User: The target is a YCII-related domain-containing protein, possibly just one domain of it, with this sequence: MSGGSDRTRLYVRFAESDPAAAAQRAAQIEAHKAHLRNGEAMAEGFKILVSGPMSAVADGPSAALIIAQARSIEDVIAFSDADPFVIHGVYNRIHILSWTPTLSTISGLEPG

The starting binder is this nanobody: QVQLQESGGGLVQAGGSLRLSCAASGNSSGRQSSGWYRQAPGKEREFVAGIFRGGRPEYADSVKGRFTISRDNAKNTVYLQMNSLKPEDTAVYYCAVRENPPGEVLVYTRYWGQGTQVTVSS

The predicted pose of the binder on its target:
Amino acid sequence: MSGGSDRTRLYVRFAESDPAAAAQRAAQIEAHKAHLRNGEAMAEGFKILVSGPMSAVADGPSAALIIAQARSIEDVIAFSDADPFVIHGVYNRIHILSWTPTLSTISGLEPG
Amino acid sequence: QVQLQESGGGLVQAGGSLRLSCAASGNSSGRQSSGWYRQAPGKEREFVAGIFRGGRPEYADSVKGRFTISRDNAKNTVYLQMNSLKPEDTAVYYCAVRENPPGEVLVYTRYWGQGTQVTVSS
Repeated sequence: MSGGSDRTRLYVRFAESDPAAAAQRAAQIEAHKAHLRNGEAMAEGFKILVSGPMSAVADGPSAALIIAQARSIEDVIAFSDADPFVIHGVYNRIHILSWTPTLSTISGLEPG
Repeated sequence: QVQLQESGGGLVQAGGSLRLSCAASGNSSGRQSSGWYRQAPGKEREFVAGIFRGGRPEYADSVKGRFTISRDNAKNTVYLQMNSLKPEDTAVYYCAVRENPPGEVLVYTRYWGQGTQVTVSS
């Protein structure tokens, strides 16, 4: 979409896991995956481009990263609020940032 | 910084009702969620109910139809009405909120209350 508010931008959601929520993570993982797969139903122009867990070299996942195309940060916030991991308390901290890549070899993540 | 104060816990017979309250001081805008979690002895903390930015409630399957979450934005307070209580509902109940401080980066940090004991006797 083109023009002012119809224009999409790239956003990052970076979510830090609560280390005490391992059982909740296990209980909600399939619902979480389904939410990610259905992300395009969230809003017009909304699309999950990349998603995955992030962990230290040592024990367990400590965070998760989503890169999304959206018309507004509000759509990303709404997507995050509906995430079963957010609802059931898997994450302690949730960062949502606007992102402008300056180098990419990944189709769909073009440098701005 | 957000501080949370729970109240309304106590001892009740099975089938009874309790209403929990959670008063928040500090930033409690419509940009955050509020919810209730519980932890029984020897068990992990579990989600009970939450109310999100648009006012949409969410419930754990185990409490649907028995518990109702609500909020009063003017009083910066979240309530949990617990009806048809069962011994299995016995736990410490914790209020939790996610707060976004001002700035260029949106960060939702979860804050917890100290907890209130609910005991349901058979």

How does it sit on the target?

Advisor: All structures and effects on binding here are computed, not measured. Numbering is sequential along each chain, not an antibody scheme.

The binder's CDR3 runs along a target strand, with L106, Y108 and R110 making backbone hydrogen bonds to target I96, I94 and N92. Binder F47, F52 and E58 rest against the target helix bearing I87 and H88, while binder R45 and R110 form salt bridges with target D18.

User: Do R to P at position 98, L to I at 106 and Y to P at 108 make this a better binder?

Advisor: No, a far worse one by prediction, with no reliable docked arrangement. Proline lacks a backbone NH, so at 108 it could disrupt the pairing with target I94. Binder R98 also gives up the side chain that hydrogen-bonds to target V86 and Y91. No single substitution can be blamed.

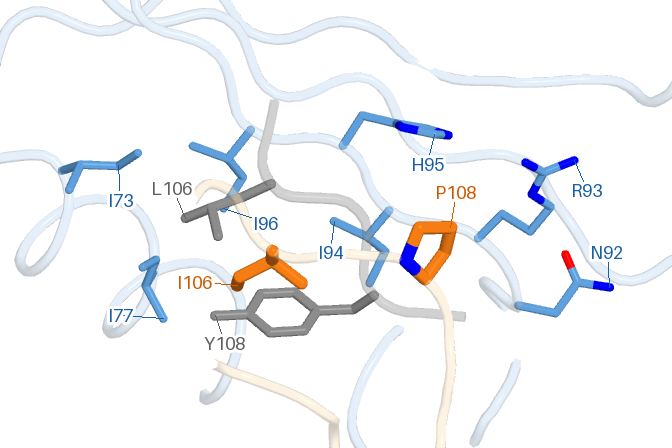
L to I at 106 and Y to P at 108 near target I73, I94 and I96, with old side chains gray, new ones orange and target residues blue. Throughout, dashed lines are the polar contacts of just the one model drawn; a bond that most other predictions lack is treated as absent in the text.

User: Is the variant with E to L at position 104 an upgrade or a downgrade?

Advisor: A predicted downgrade. Binder E104 has no stable target contact, and the variant cannot be placed with confidence. Losing a negative charge near target R93 might matter, but the contacts do not establish a cause.

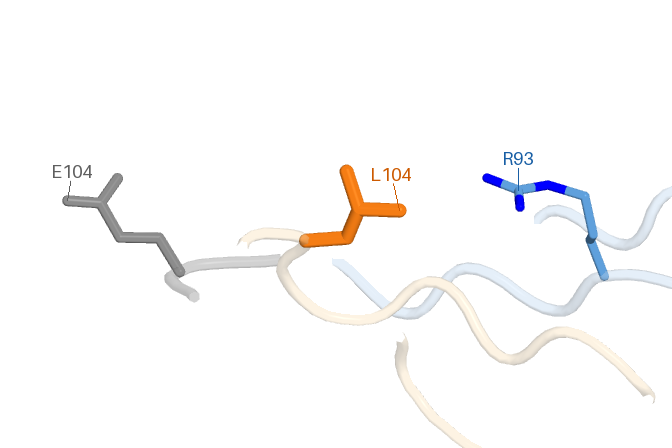
E to L at 104 near target R93, with the variant overlaid on the parent's pose.

User: How would you rate S to T at position 28, R to L at 98 and V to P at 105 for affinity?

Advisor: Null, as modelled. Binder positions 28 and 105 have no lasting target contact before or after. L98 keeps the packing on target I94 but loses arginine's hydrogen bonds. Elsewhere, binder Y37 gains contacts with target I87 and H88, while R110 loses its salt bridge to target D18. The starting design remains the parent.

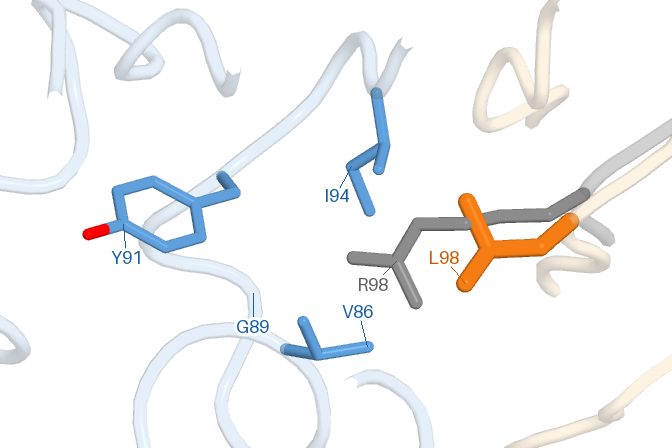
R to L at 98 among target V86, Y91 and I94.

User: Does R to L at position 98 alone make it a better binder?

Advisor: No, it is predicted to be about the same. Leucine still lies against target I94, and binder R110 takes over the hydrogen bonds to the V86 and Y91 backbone, leaving target D18 and G89. That handover may explain why R98 is dispensable. The parent is unchanged.

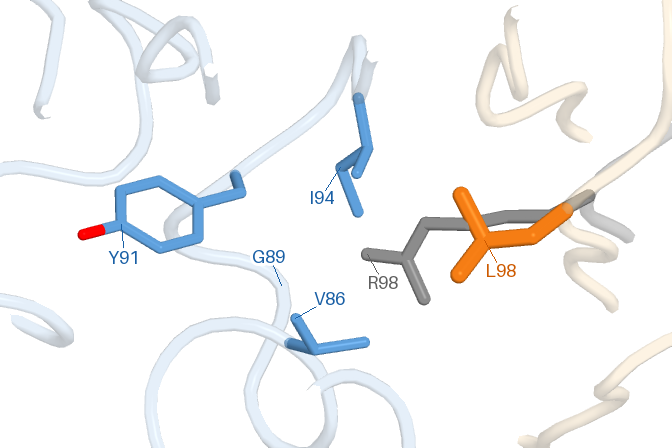
R to L at 98 beside target V86, G89, Y91 and I94.

User: Is E to D at position 58 an upgrade or a downgrade?

Advisor: A large downgrade in the predictions. Binder E58 leans on target I87, and with aspartate no dependable pose emerges. The charge is the same but the side chain is one carbon shorter, so reach may matter, though that hardly explains so large a drop.

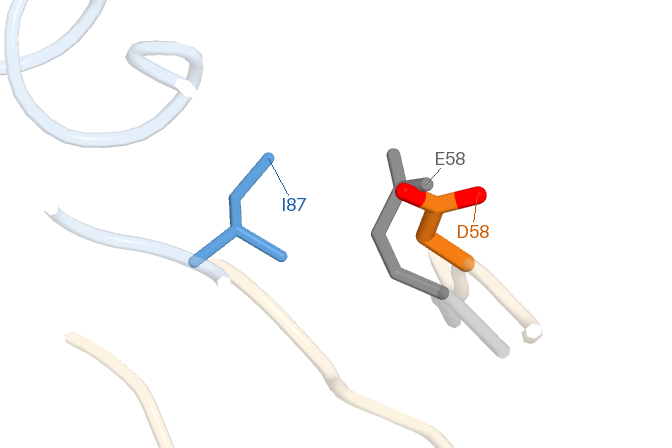
E to D at 58 next to target I87.

User: How do R to Y at position 53, R to L at 98 and P to T at 101 rate?

Advisor: Positive for predicted affinity, and this variant becomes the parent. Binder Y53 only grazes target D81, where arginine brushes both I77 and D81. T101 just reaches target R93, and L98 stays on I94. Binder Y37 gains a hydrogen bond to the target I87 backbone and packs against H88, and F52 meets D81, while E58 leaves I87.

Since the substitution at 98 is neutral alone, the gain presumably needs at least one of the others, but the contacts do not say which.

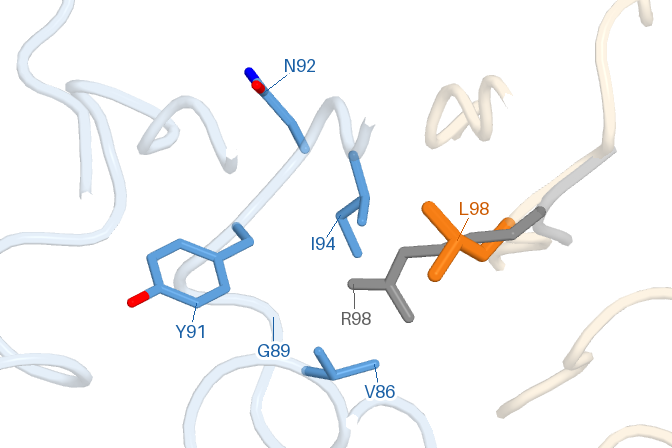
R to L at 98 with target V86, Y91, N92 and I94.

User: Do L to I at position 98, V to A at 105 and Y to A at 108 improve the binder?

Advisor: No, it is predicted to be far worse. Binder I98 leaves target I94 and only skims D81 and V86. A105 picks up target L97, and A108 keeps its backbone bond to I94 and packs against it. Target R93, however, loses the parent's salt bridge from binder E104 and hydrogen bond from T109. Those losses and the missing ring at 108 are plausible causes, but the substitutions cannot be separated.

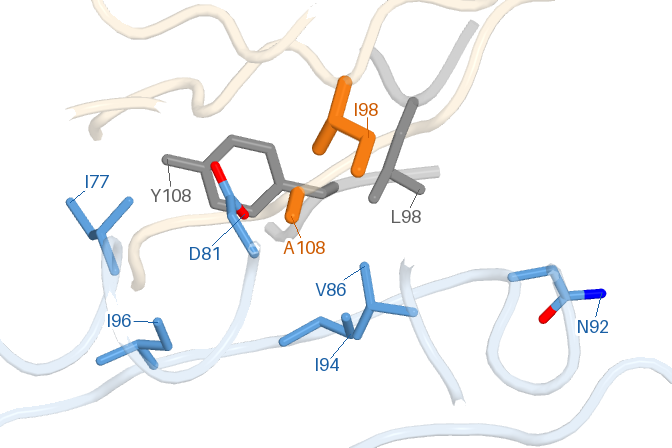
Y to A at 108 and L to I at 98 near target I77, V86, I94 and I96.

User: Is the variant with S to Y at position 33, T to V at 101 and V to T at 107 an upgrade or a downgrade?

Advisor: A steep predicted downgrade. Binder S33 lightly touches target D81, whereas Y33 packs against I87 and hydrogen-bonds to its backbone. V101 loses the faint contact with target R93, and T107 keeps valine's packing while adding a hydrogen bond to H95. These mostly added contacts do not explain the drop.

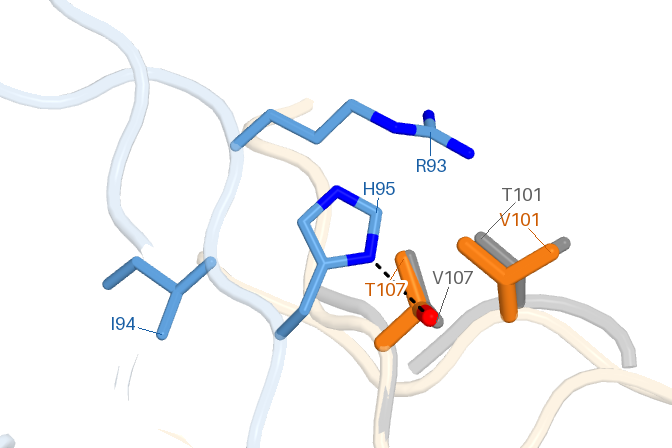
V to T at 107 and T to V at 101 beside target R93, I94 and H95.

User: How would you rate L to F at position 106, V to Q at 107 and R to S at 110?

Advisor: Strongly negative for expected affinity. Binder F106 keeps leucine's contacts with target I73 and I96, but Q107 holds only H95 and lets go of R93. S110 still bonds to target N92 but no longer reaches the V86 and Y91 backbone. The salt bridge from binder E104 to R93 also goes. Any of these losses could contribute.

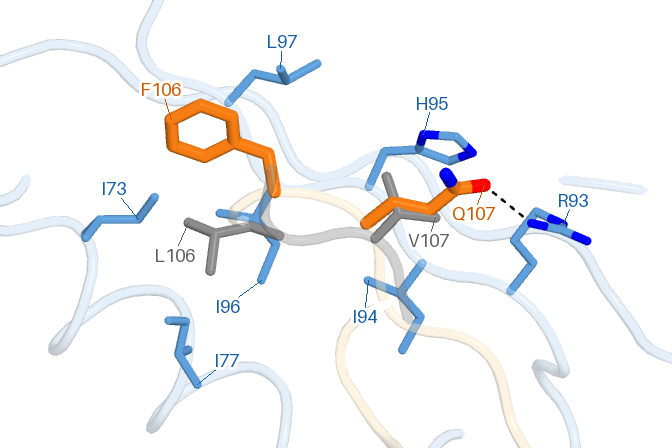
L to F at 106 and V to Q at 107 along target I73, R93, H95 and I96.

User: Does L to F at position 98 make it a better binder?

Advisor: No, a worse one as computed. The ring touches target V86 and N92 as well as I94, but binder F52 comes away from target D81. Perhaps a rigid ring fits this space less well than leucine or a flexible arginine.

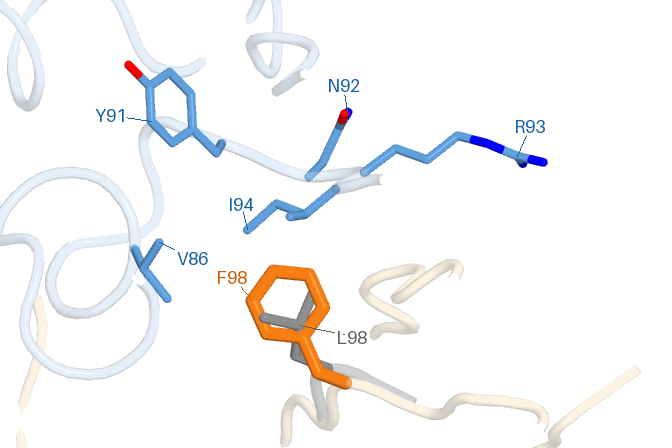
L to F at 98 among target V86, N92 and I94.

User: Is S to E at position 33 an upgrade or a downgrade?

Advisor: A downgrade, by prediction. Where serine makes only glancing contact, glutamate presses its negative charge close to target D81. Binder R31 gains a salt bridge to D81, but L106 loses its packing on target I96. Both the like charges and the added bulk could be unfavorable.

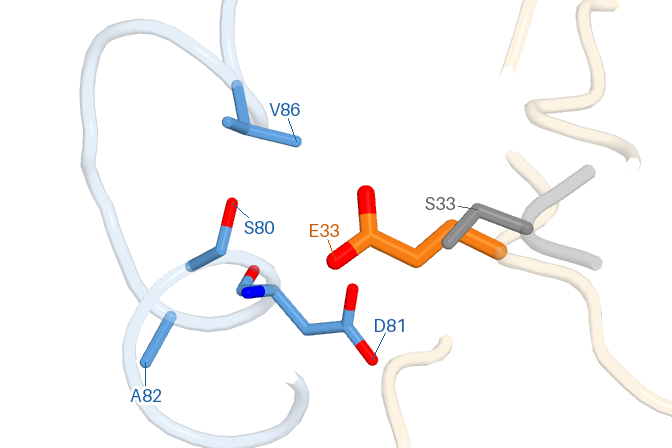
S to E at 33 near target S80, D81 and A82.

User: How does Y to H at position 108 rate?

Advisor: Negative for modelled affinity. The backbone hydrogen bond to target I94 survives, so the contacts show no clear cause. Histidine is smaller and more polar, which may be a poor match for the nearby target isoleucines.

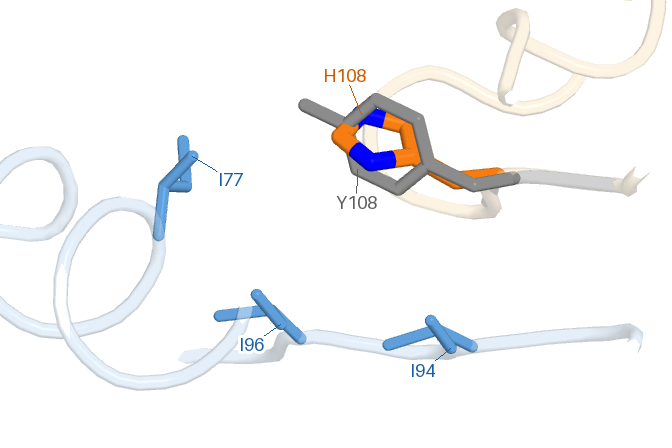
Y to H at 108 facing target I77, I94 and I96.

User: Does R to Y at position 110 give a better binder?

Advisor: No, the prediction is a worse one. Tyrosine keeps the hydrogen bonds to the target V86 and N92 backbone, but loses the one to Y91 and packs on G89 in place of N92. Arginine can donate to several backbone carbonyls at once, which probably suits this spot better than a single hydroxyl.

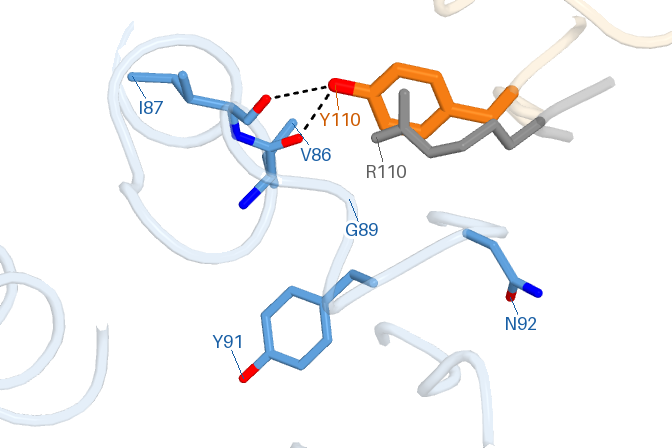
R to Y at 110 with target V86, G89, Y91 and N92.

User: Is Y to F at position 108 an upgrade or a downgrade?

Advisor: A predicted upgrade, and the variant is the new parent. Binder F108 retains the backbone bond to target I94 and now packs against I77 and I96. Dropping the hydroxyl seems to let the ring settle on this hydrophobic patch, consistent with polar histidine faring worse.

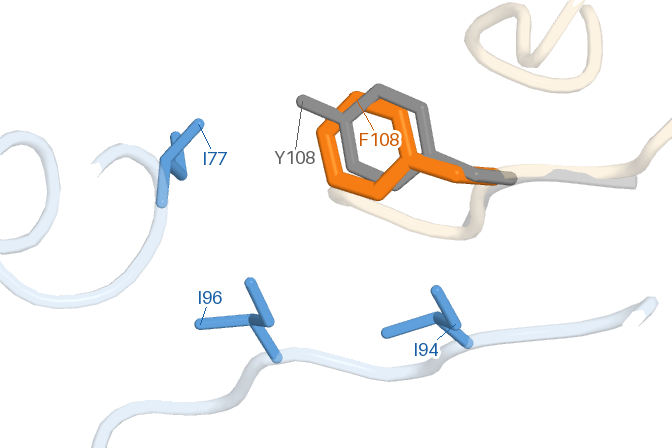
Y to F at 108 beside target I77, I94 and I96.

User: How would you rate V to I at position 107?

Advisor: Null for predicted affinity, so the parent keeps valine. Both side chains rest on target R93 and H95, and isoleucine's extra carbon finds no new partner.

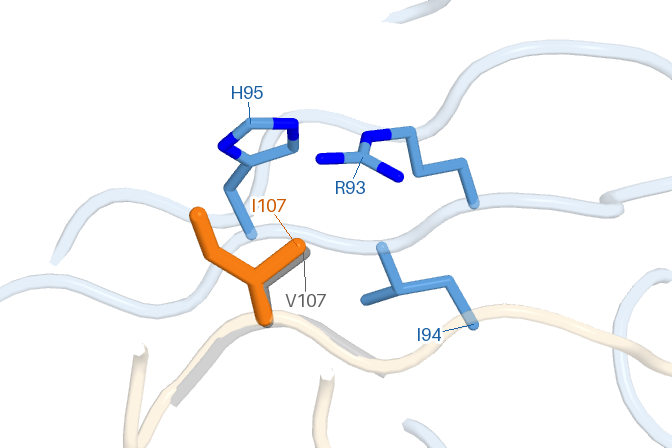
V to I at 107 against target R93 and H95.

User: Does F to L at position 52 make it a better binder?

Advisor: No, it is expected to bind about the same. Leucine keeps the contacts with target D81 and I87 and adds A82, suggesting that hydrophobic cover matters more here than an aromatic ring. The parent keeps F52.

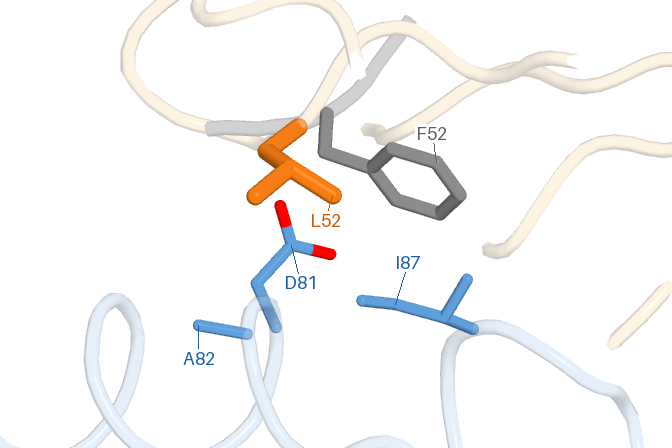
F to L at 52 near target D81, A82 and I87.

User: Is Q to L at position 32 an upgrade or a downgrade?

Advisor: An upgrade as modelled, and it is carried forward. Binder Q32 has no persistent target contact, whereas leucine packs against target I77 and D81. Binder R56 also gains a hydrogen bond to the D81 backbone and touches A82, although F108 loses I77. A nonpolar side chain probably covers this helix face better.

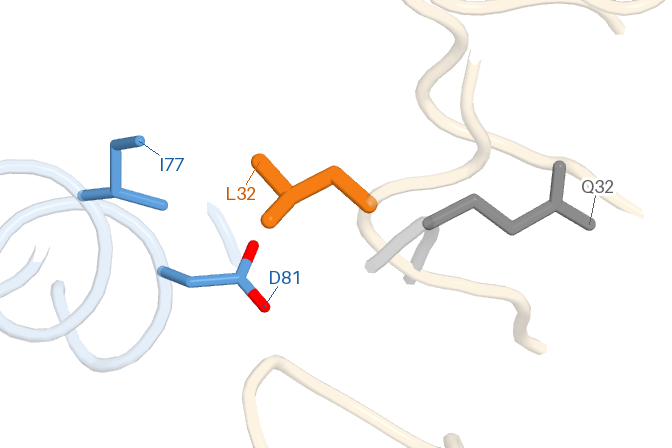
Q to L at 32 beside target I77 and D81.

User: How does S to R at position 33 rate?

Advisor: Strongly negative for predicted affinity. Arginine forms a salt bridge with target D81, but binder L32 loses D81 and R56 loses both D81 and A82. Since either charge fares worse than serine, as does the variant containing tyrosine, crowding is a likelier common cause than charge.

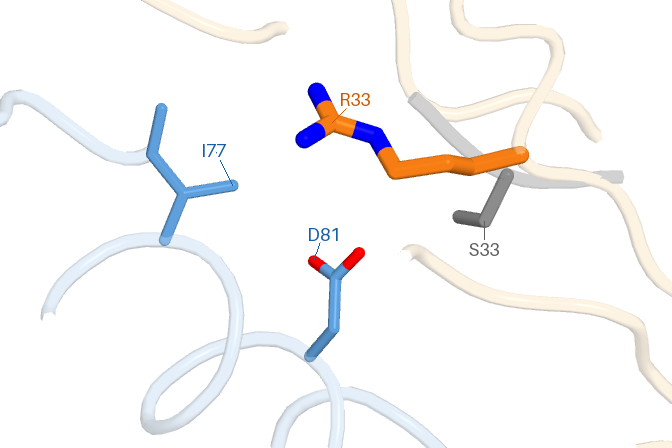
S to R at 33 near target I77 and D81.

User: Which design is best overall?

Advisor: The one with Q to L at 32, R to Y at 53, R to L at 98, P to T at 101 and Y to F at 108. It has a confidently modelled interface and is predicted to bind far better than the starting design.

Its sequence is: QVQLQESGGGLVQAGGSLRLSCAASGNSSGRLSSGWYRQAPGKEREFVAGIFYGGRPEYADSVKGRFTISRDNAKNTVYLQMNSLKPEDTAVYYCAVLENTPGEVLVFTRYWGQGTQVTVSS

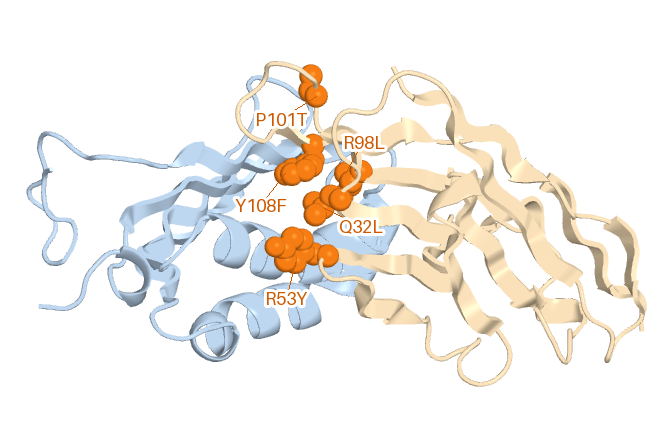
The whole final complex, with the target pale blue, the binder pale orange and side chains that differ from the start as orange spheres.

User: What does this target want from a binder?

Advisor: The predictions favor a CDR3 whose positions 106, 108 and 110 pair backbone to backbone with target I96, I94 and N92. Along it, they favor phenylalanine at 108, valine or isoleucine at 107, and arginine at 110 for the target V86 and Y91 backbone. Binder L106 covers target I73 and I96, and T109 hydrogen-bonds to R93.

Against the target helices, they favor leucine at 32 and phenylalanine or leucine at 52. In the final model, binder Y53 lies on target I77, A78 and D81, with R56 bonding to the D81 backbone. Framework Y37 and F47 hold target I87 and H88, and R45 pairs with D18.

The predictions argue against enlarging binder S33, placing phenylalanine at 98, histidine at 108 or tyrosine at 110, and, in the starting design, shortening E58 or replacing E104 with leucine. Proline in the paired strand is suspect, though it appears only in combination. A new contact, even a salt bridge, may not pay if it displaces its neighbors.